An isoleucine on a loop of the Paenibacillus contaminans beta-mannanase lay in the middle of this binding site, with a proline and an arginine close by. Both helices of a 68-residue minibinder met over it.

Target sequence: MEWVEYANGDFRITNLTSRLHNHECILNWHWPDGLQFVYIHKVPADAEPEAAEPAGEKQMKLYTIEEYKANGGLRDKIDGIGRFVYYLYPFIRDGEGSRLVRQTDGGNVIRVSTGKAKIDCKIKYKTGLFSKTKLVRITFYADISVPKEALCYVKKEGGIPASIDDGTIFPFIRDLEPGPNEMADIQIGKNDYVKVFFTDGKKYAEMYRLFVGQ

Starting binder: KTALQMAERLEEDFEAFLKVLKNLLELWEKDKGNEKLKRLIINFIEMQPSIFKFQIKMIKERFEEESQ

Predicted starting complex, target first:
């Protein structure tokens, strides 16, 4: 597969948009005059930049202008929650051979979120009779992997922590895996309470939705 | 569930603890004025060993049950 870049902007993808409808991601764009084919490369948004480069034609979907017109755009089925990046590469086949057009202005790249990944958190206490301490068990159910740096727990005497700054903060030692996660039991004072928070709400609330029960 | 499985998990947790601690100390070395980071490290060192001690207690109890 040969790559080319046109200095004059020929075959440039413009007006690339996305929307979610009926379990589909729908992409629309302006087709440059004479272009009949594009290759679509879809990767997870958290993929390394090296993974954004397709290894070959089998890593990509060939899409024709006729298919585009029949479907009202590119329609890509959503099979789960996630964040993705679509790369569109014009594909030219003529008497000079086959080639992909590289575009450096970013107009051929679009990021799509199908929703925030869910993190369910439950906190249970086990108190022994006559003990000065109690156990807390923190369990998670996660839709996708969550780095341990995204979450912390806060311990407060006398009440449930209202914020990350309302008590003593502790890190977790393990990433969450998709599905159920059970943390080791934590011994705390009898009048202590814990709550889980994002360590950086601005950063992680864009990717995850944290539900804390109990 | 088995005492052996619980012990294997404890080993993994201990290694994970050391890796996180090392990373936090390296971050603090580059930002020694960061009092919040310093407090996080201190809290971590104070809490995590108590969690390990309780895991060991649970492993011993489970082993005794399995031996009966």
């Amino acid at each position: 597969m040969e790559w080319v870049e046109y200095a004059n902007g020929d075959f440039r993808i413009t007006n690339l948009t996305s929307r979610l409808h009926n379990h589909e991601c729908i992409l629309n764009w302006h087709w440059p005059d004479g272009l009949q084919f594009v290759y679509i490369h879809k990767v997870p948004a958290d993929a390394e930049p090296e993974a954004a480069e397709p290894a070959g034609e089998k890593q990509m979907k060939l899409y024709t202008i006729e298919e585009y017109k029949a479907n009202g755009g590119l329609r890509d089925k959503i099979d789960g929650i996630g964040r993705f990046v679509y790369y569109l590469y014009p594909f030219i086949r003529d008497g000079e051979g086959s080639r992909l057009v590289r575009q450096t202005d970013g107009g051929n790249v679009i990021r799509v979120s199908t929703g925030k990944a869910k993190i369910d958190c439950k906190i249970k206490y086990k108190t022994g009779l006559f003990s000065k301490t109690k156990l807390v068990r923190i369990t998670f159910y996660a839709d996708i992997s969550v780095p341990k740096e995204a979450l912390c727990y806060v311990k407060k005497e006398g009440g449930i922590p209202a914020s990350i700054d309302d008590g003593t903060i502790f890190p977790f030692i393990r990433d969450l895996e998709p599905g159920p996660n059970e943390m080791a039991d934590i011994q705390i004072g009898k009048n202590d309470y814990v709550k889980v928070f994002f360590t950086d709400g601005k950063k992680y609330a864009e990717m995850y939705r944290l539900f804390v029960g109990q | 569930k088995t005492a052996l499985q619980m012990a294997e998990r404890l080993e993994e947790d201990f290694e994970a603890f050391l890796k996180v601690l090392k990373n936090l100390l390296e971050l603090w070395e580059k930002d020694k004025g960061n009092e919040k980071l310093k407090r996080l490290i201190i809290n971590f060192i104070e809490m995590q060993p108590s969690i390990f001690k309780f895991q060991i207690k649970m492993i011993k109890e489970r082993f005794e049950e399995e031996s009966q």

Every structure here, like every gain, loss or tie in binding, was computed rather than measured.

That isoleucine, I173, touched binder residues D13, A16 and V20 from the first helix, and F44 and Q48 from the second. Its neighbour R174 formed salt bridges with the binder's E12 and D13, while the second helix extended across strands bearing the target's F170 and I186.

The first step combined D13E, A16I, L40V and N43R, and the complex was predicted to form far less readily. The original residues had covered the target from T168 to P171, along with I173 and R174. The variant could not be placed reliably, so crowding near I173 is only a guess.

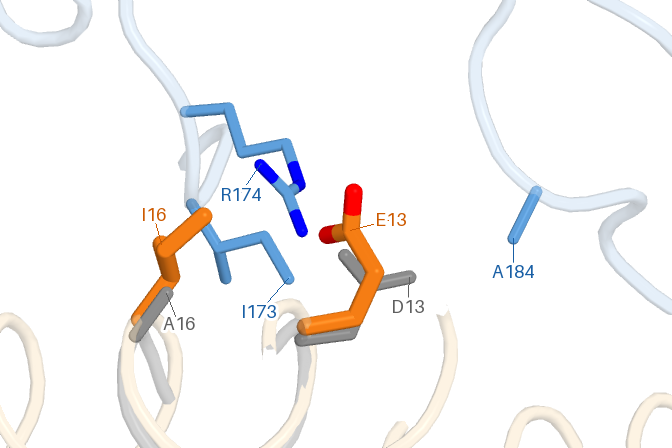
D13E and A16I, overlaid on the earlier pose near target I173 and R174, with old side chains gray, new ones orange and target residues blue. The close-ups each come from a single predicted structure, whose polar contacts are dashed; some don't hold up in repeat predictions, and the text doesn't count them.

According to the structural model, K36F, N43D, F44L and I51V together sharply decreased binding. Binder F44 had rested on target P171 and I173, and binder I51 on target I186. Shrinking both may have loosened the packing, though no dependable pose emerged to show it.

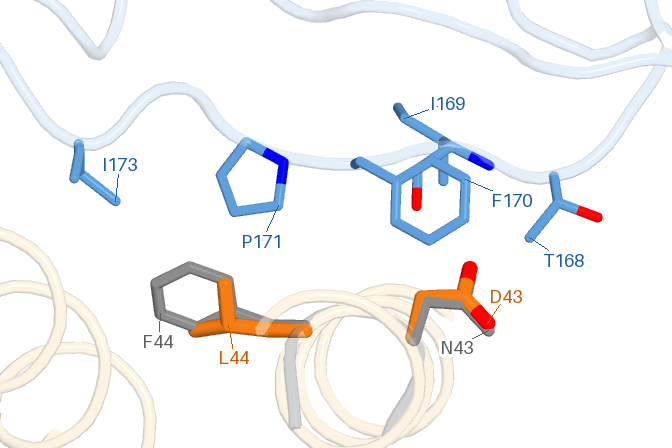
N43D and F44L, superimposed on the earlier pose beside target T168, F170, P171 and I173.

In the model, F54Y with M58T appeared to leave the binder better at binding, and this became the running best. The tyrosine lay against target L135 and D185, just as the phenylalanine had, and position 58 made no lasting contact before or after. A hydroxyl may suit that partly polar patch, but the contacts did not explain the gain.

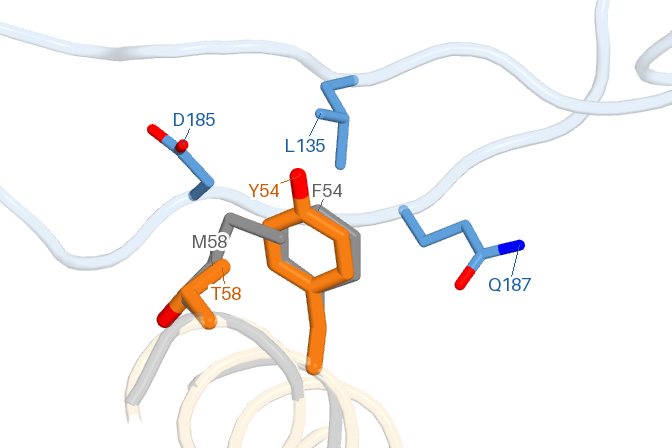
F54Y and M58T, with target L135, D185 and Q187.

Our model estimated that adding K1R, K32P, I42E and P49A boosted binding, so these were carried forward too. None of the old residues had held the target steadily, and of the new ones only R1 did, forming a salt bridge with target E182. Meanwhile binder L40 left target F170 and P171, and binder N43 lost its hydrogen bond to the target's I169 backbone. The new bridge plausibly helped, although it was never tested alone.

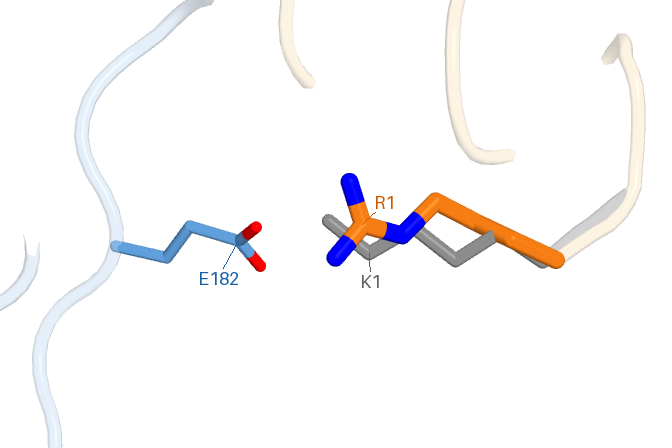
K1R beside target E182.

With E12K, A16V, V20Q and F44L, the binder was expected to bind far less avidly than the running best. K12 gave up the salt bridge to target R174. Q20 and L44 kept target K148 and P171, respectively, but both lost I173, as did binder D13. Fresh contacts, including binder V16 with R174 and binder F17 with I173, apparently could not compensate.

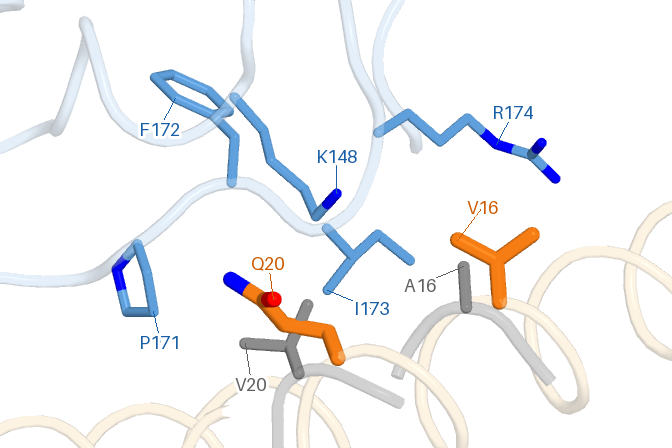
V20Q and A16V, with target K148, I173 and R174.

After R1W, L24R, N43A and I51L, the modelled complex formed much less readily. These mutations replaced the side chains that had paired with target E182, grazed P171, and leaned on T168, F170 and I186. Without a trustworthy pose, the damage could not be traced to any one of them.

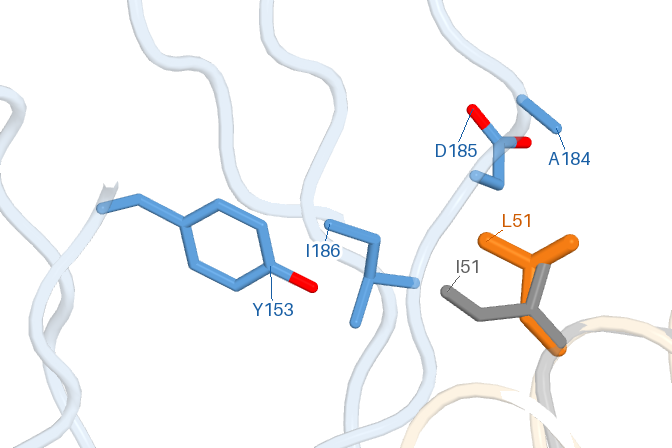
I51L near target Y153, A184, D185 and I186.

The structural model indicated that E12R with F44Y greatly decreased binding. Y44 kept the ring's contacts with target P171 and I173, although binder Q48 slipped off I173. R12 merely brushed target R174, where the glutamate had made a salt bridge. Reversing that charge is a likely cause, but the added hydroxyl may have cost something too.

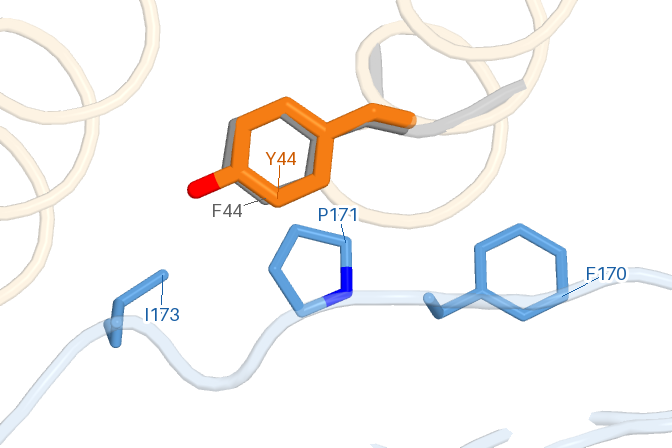
F44Y against target F170, P171 and I173.

In this model, D13Y, L24W, N43Y and Q48I left the binder far worse at binding. Binder D13 had bridged to target R174 and, like Q48, touched target I173. Losing an acid while adding three large rings may have spoiled the fit, but the new arrangement was too uncertain to read.

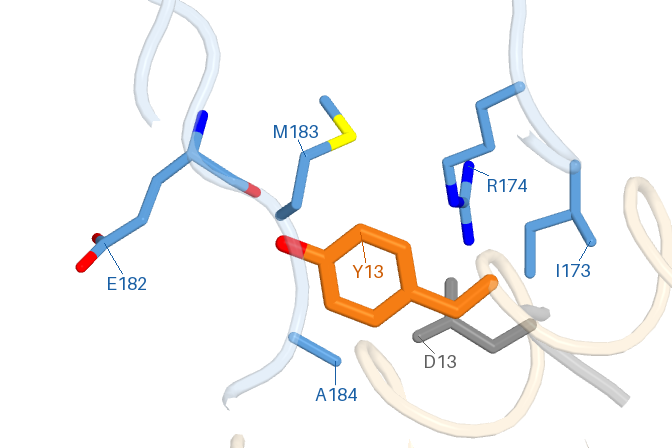
D13Y, laid onto the earlier pose near target I173, R174 and E182.

By our model's estimate, F17Y, V20W, L24S and M47V severely diminished binding. Binder V20 had sat against target K148 and I173, and binder M47 had reached target K155, F170 and I186. Tryptophan might be too large for the first spot and valine too short for the second, though there was no firm pose to check.

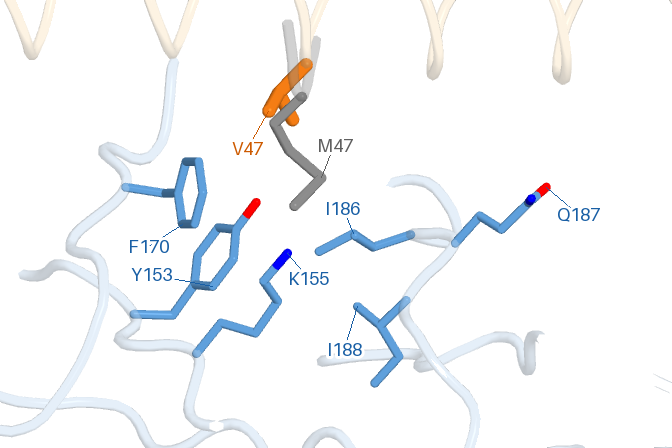
M47V among target Y153, K155, F170 and I186.

Given N43K, M47K, Q48N and the reversion Y54F, the binder was predicted to hold the target much less avidly. Its N43 and M47 had both touched target F170, and M47 also met target K155. The variant found no convincing placement; possibly a lysine at 47 was repelled by K155.

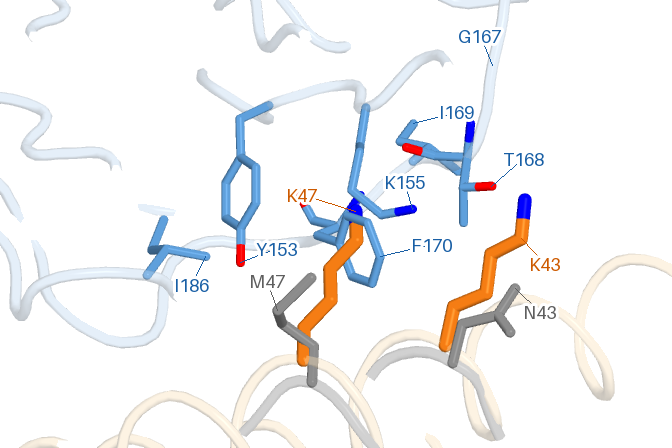
M47K and N43K, overlaid on the earlier pose by target K155, T168 and F170.

When the binder underwent F44W and Q48F, the complex was computed to form far less readily. Both original side chains had touched target I173. Two bulkier groups one helical turn apart may have competed for room there, although their contacts could not be established.

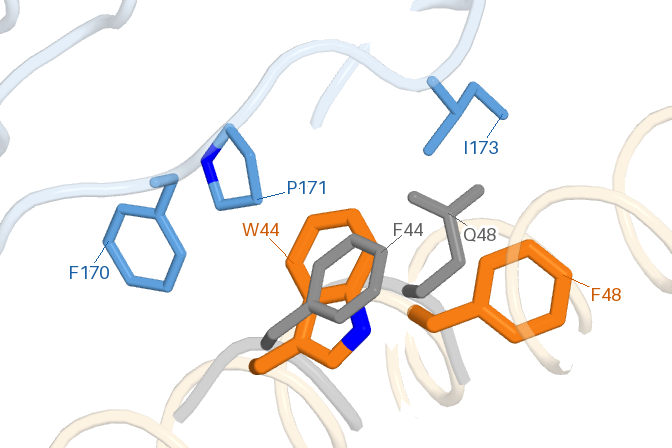
F44W and Q48F, with target F170, P171 and I173.

According to the model, E12D with F44E decreased binding. The shorter D12 traded the salt bridge with target R174 for a backbone hydrogen bond. E44 still touched target P171 but lost I173, as did binder Q48, while binder F17 gained it. A carboxylate is presumably a poor partner for that nonpolar surface, but either mutation could have been responsible.

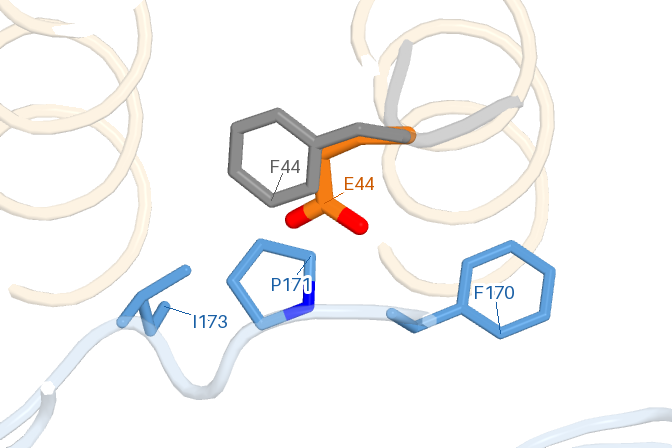
F44E facing target F170, P171 and I173.

R9Q, F17L, F44W and Y54R appeared, in the model, to make the binder worse at binding. W44 kept the old ring's contacts and added target F170 and a hydrogen bond to the P171 backbone. R54 stayed on target L135 and exchanged D185 for a hydrogen bond to Q187. However, Q9 lost the arginine's packing against target R174 and its hydrogen bond to the E182 backbone, and binder E12 lost its salt bridge. Those losses may have outweighed the additions.

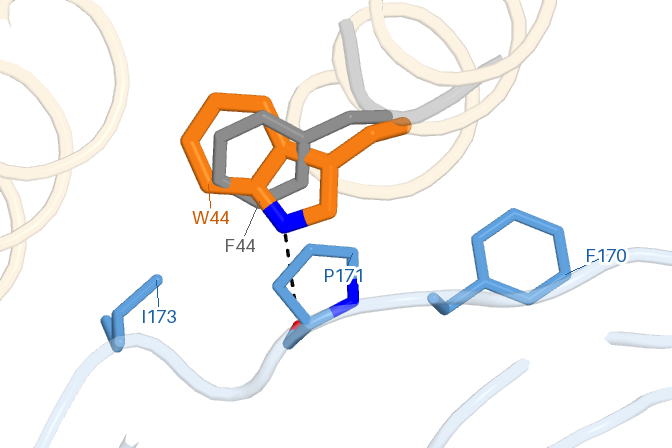
F44W beside target F170, P171 and I173.

Our model estimated that A16I, F17V, L40F and N43V diminished binding drastically. Binder A16 had fitted against target I173, L40 against I169, and N43 against T168 and F170. As in the other step containing A16I, no reliable pose was found, which suggests limited room at 16 without proving it.

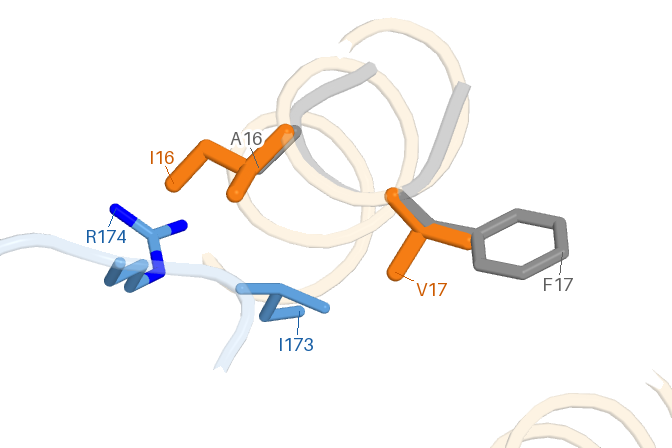
A16I and F17V, superimposed on the earlier pose near target I173 and R174.

With R1K, E8K, M47E and R62Q, the binder was expected to bind about as before, and the running best stood. E47 kept target F170 and lost I186, but formed a salt bridge with K155 and a hydrogen bond to Y153. K1 lost the bridge to target E182, and positions 8 and 62 still had no steady partner. Gains and losses may simply have cancelled.

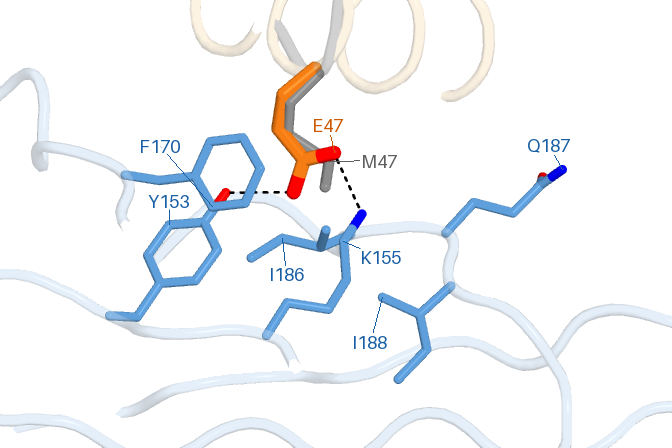
M47E among target Y153, K155, F170 and I186.

The best design overall therefore carried K1R, K32P, I42E, P49A, F54Y and M58T. It was predicted to bind far better than the start, with a confidently modelled interface.

Final binder: RTALQMAERLEEDFEAFLKVLKNLLELWEKDPGNEKLKRLIENFIEMQASIFKYQIKTIKERFEEESQ

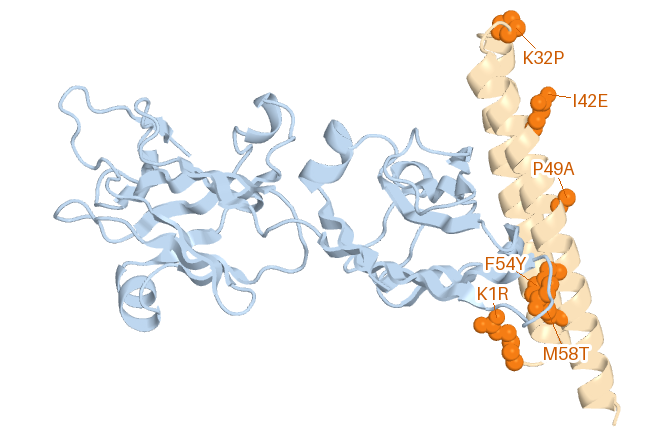
The whole final complex, with the target pale blue, the binder pale orange and side chains that differ from the start as orange spheres.

For this target, the predictions favored a snug, largely nonpolar cover over I173 and P171: small side chains at binder positions 16 and 20, phenylalanine at 44, and Q48 alongside. They favored acids at binder 12 and 13 for target R174, with binder R9 and R1 reaching target E182. Along the strands, the preferred binder kept L40, N43, I51 and Y54, while position 47 seemed to accept either methionine or a glutamate paired with target K155. Since mutations always came in groups, each preference remains an inference. On that footing, the things to avoid are positive charges facing target R174 or K155, several bulky additions around I173, and substitutions that leave that isoleucine less well covered.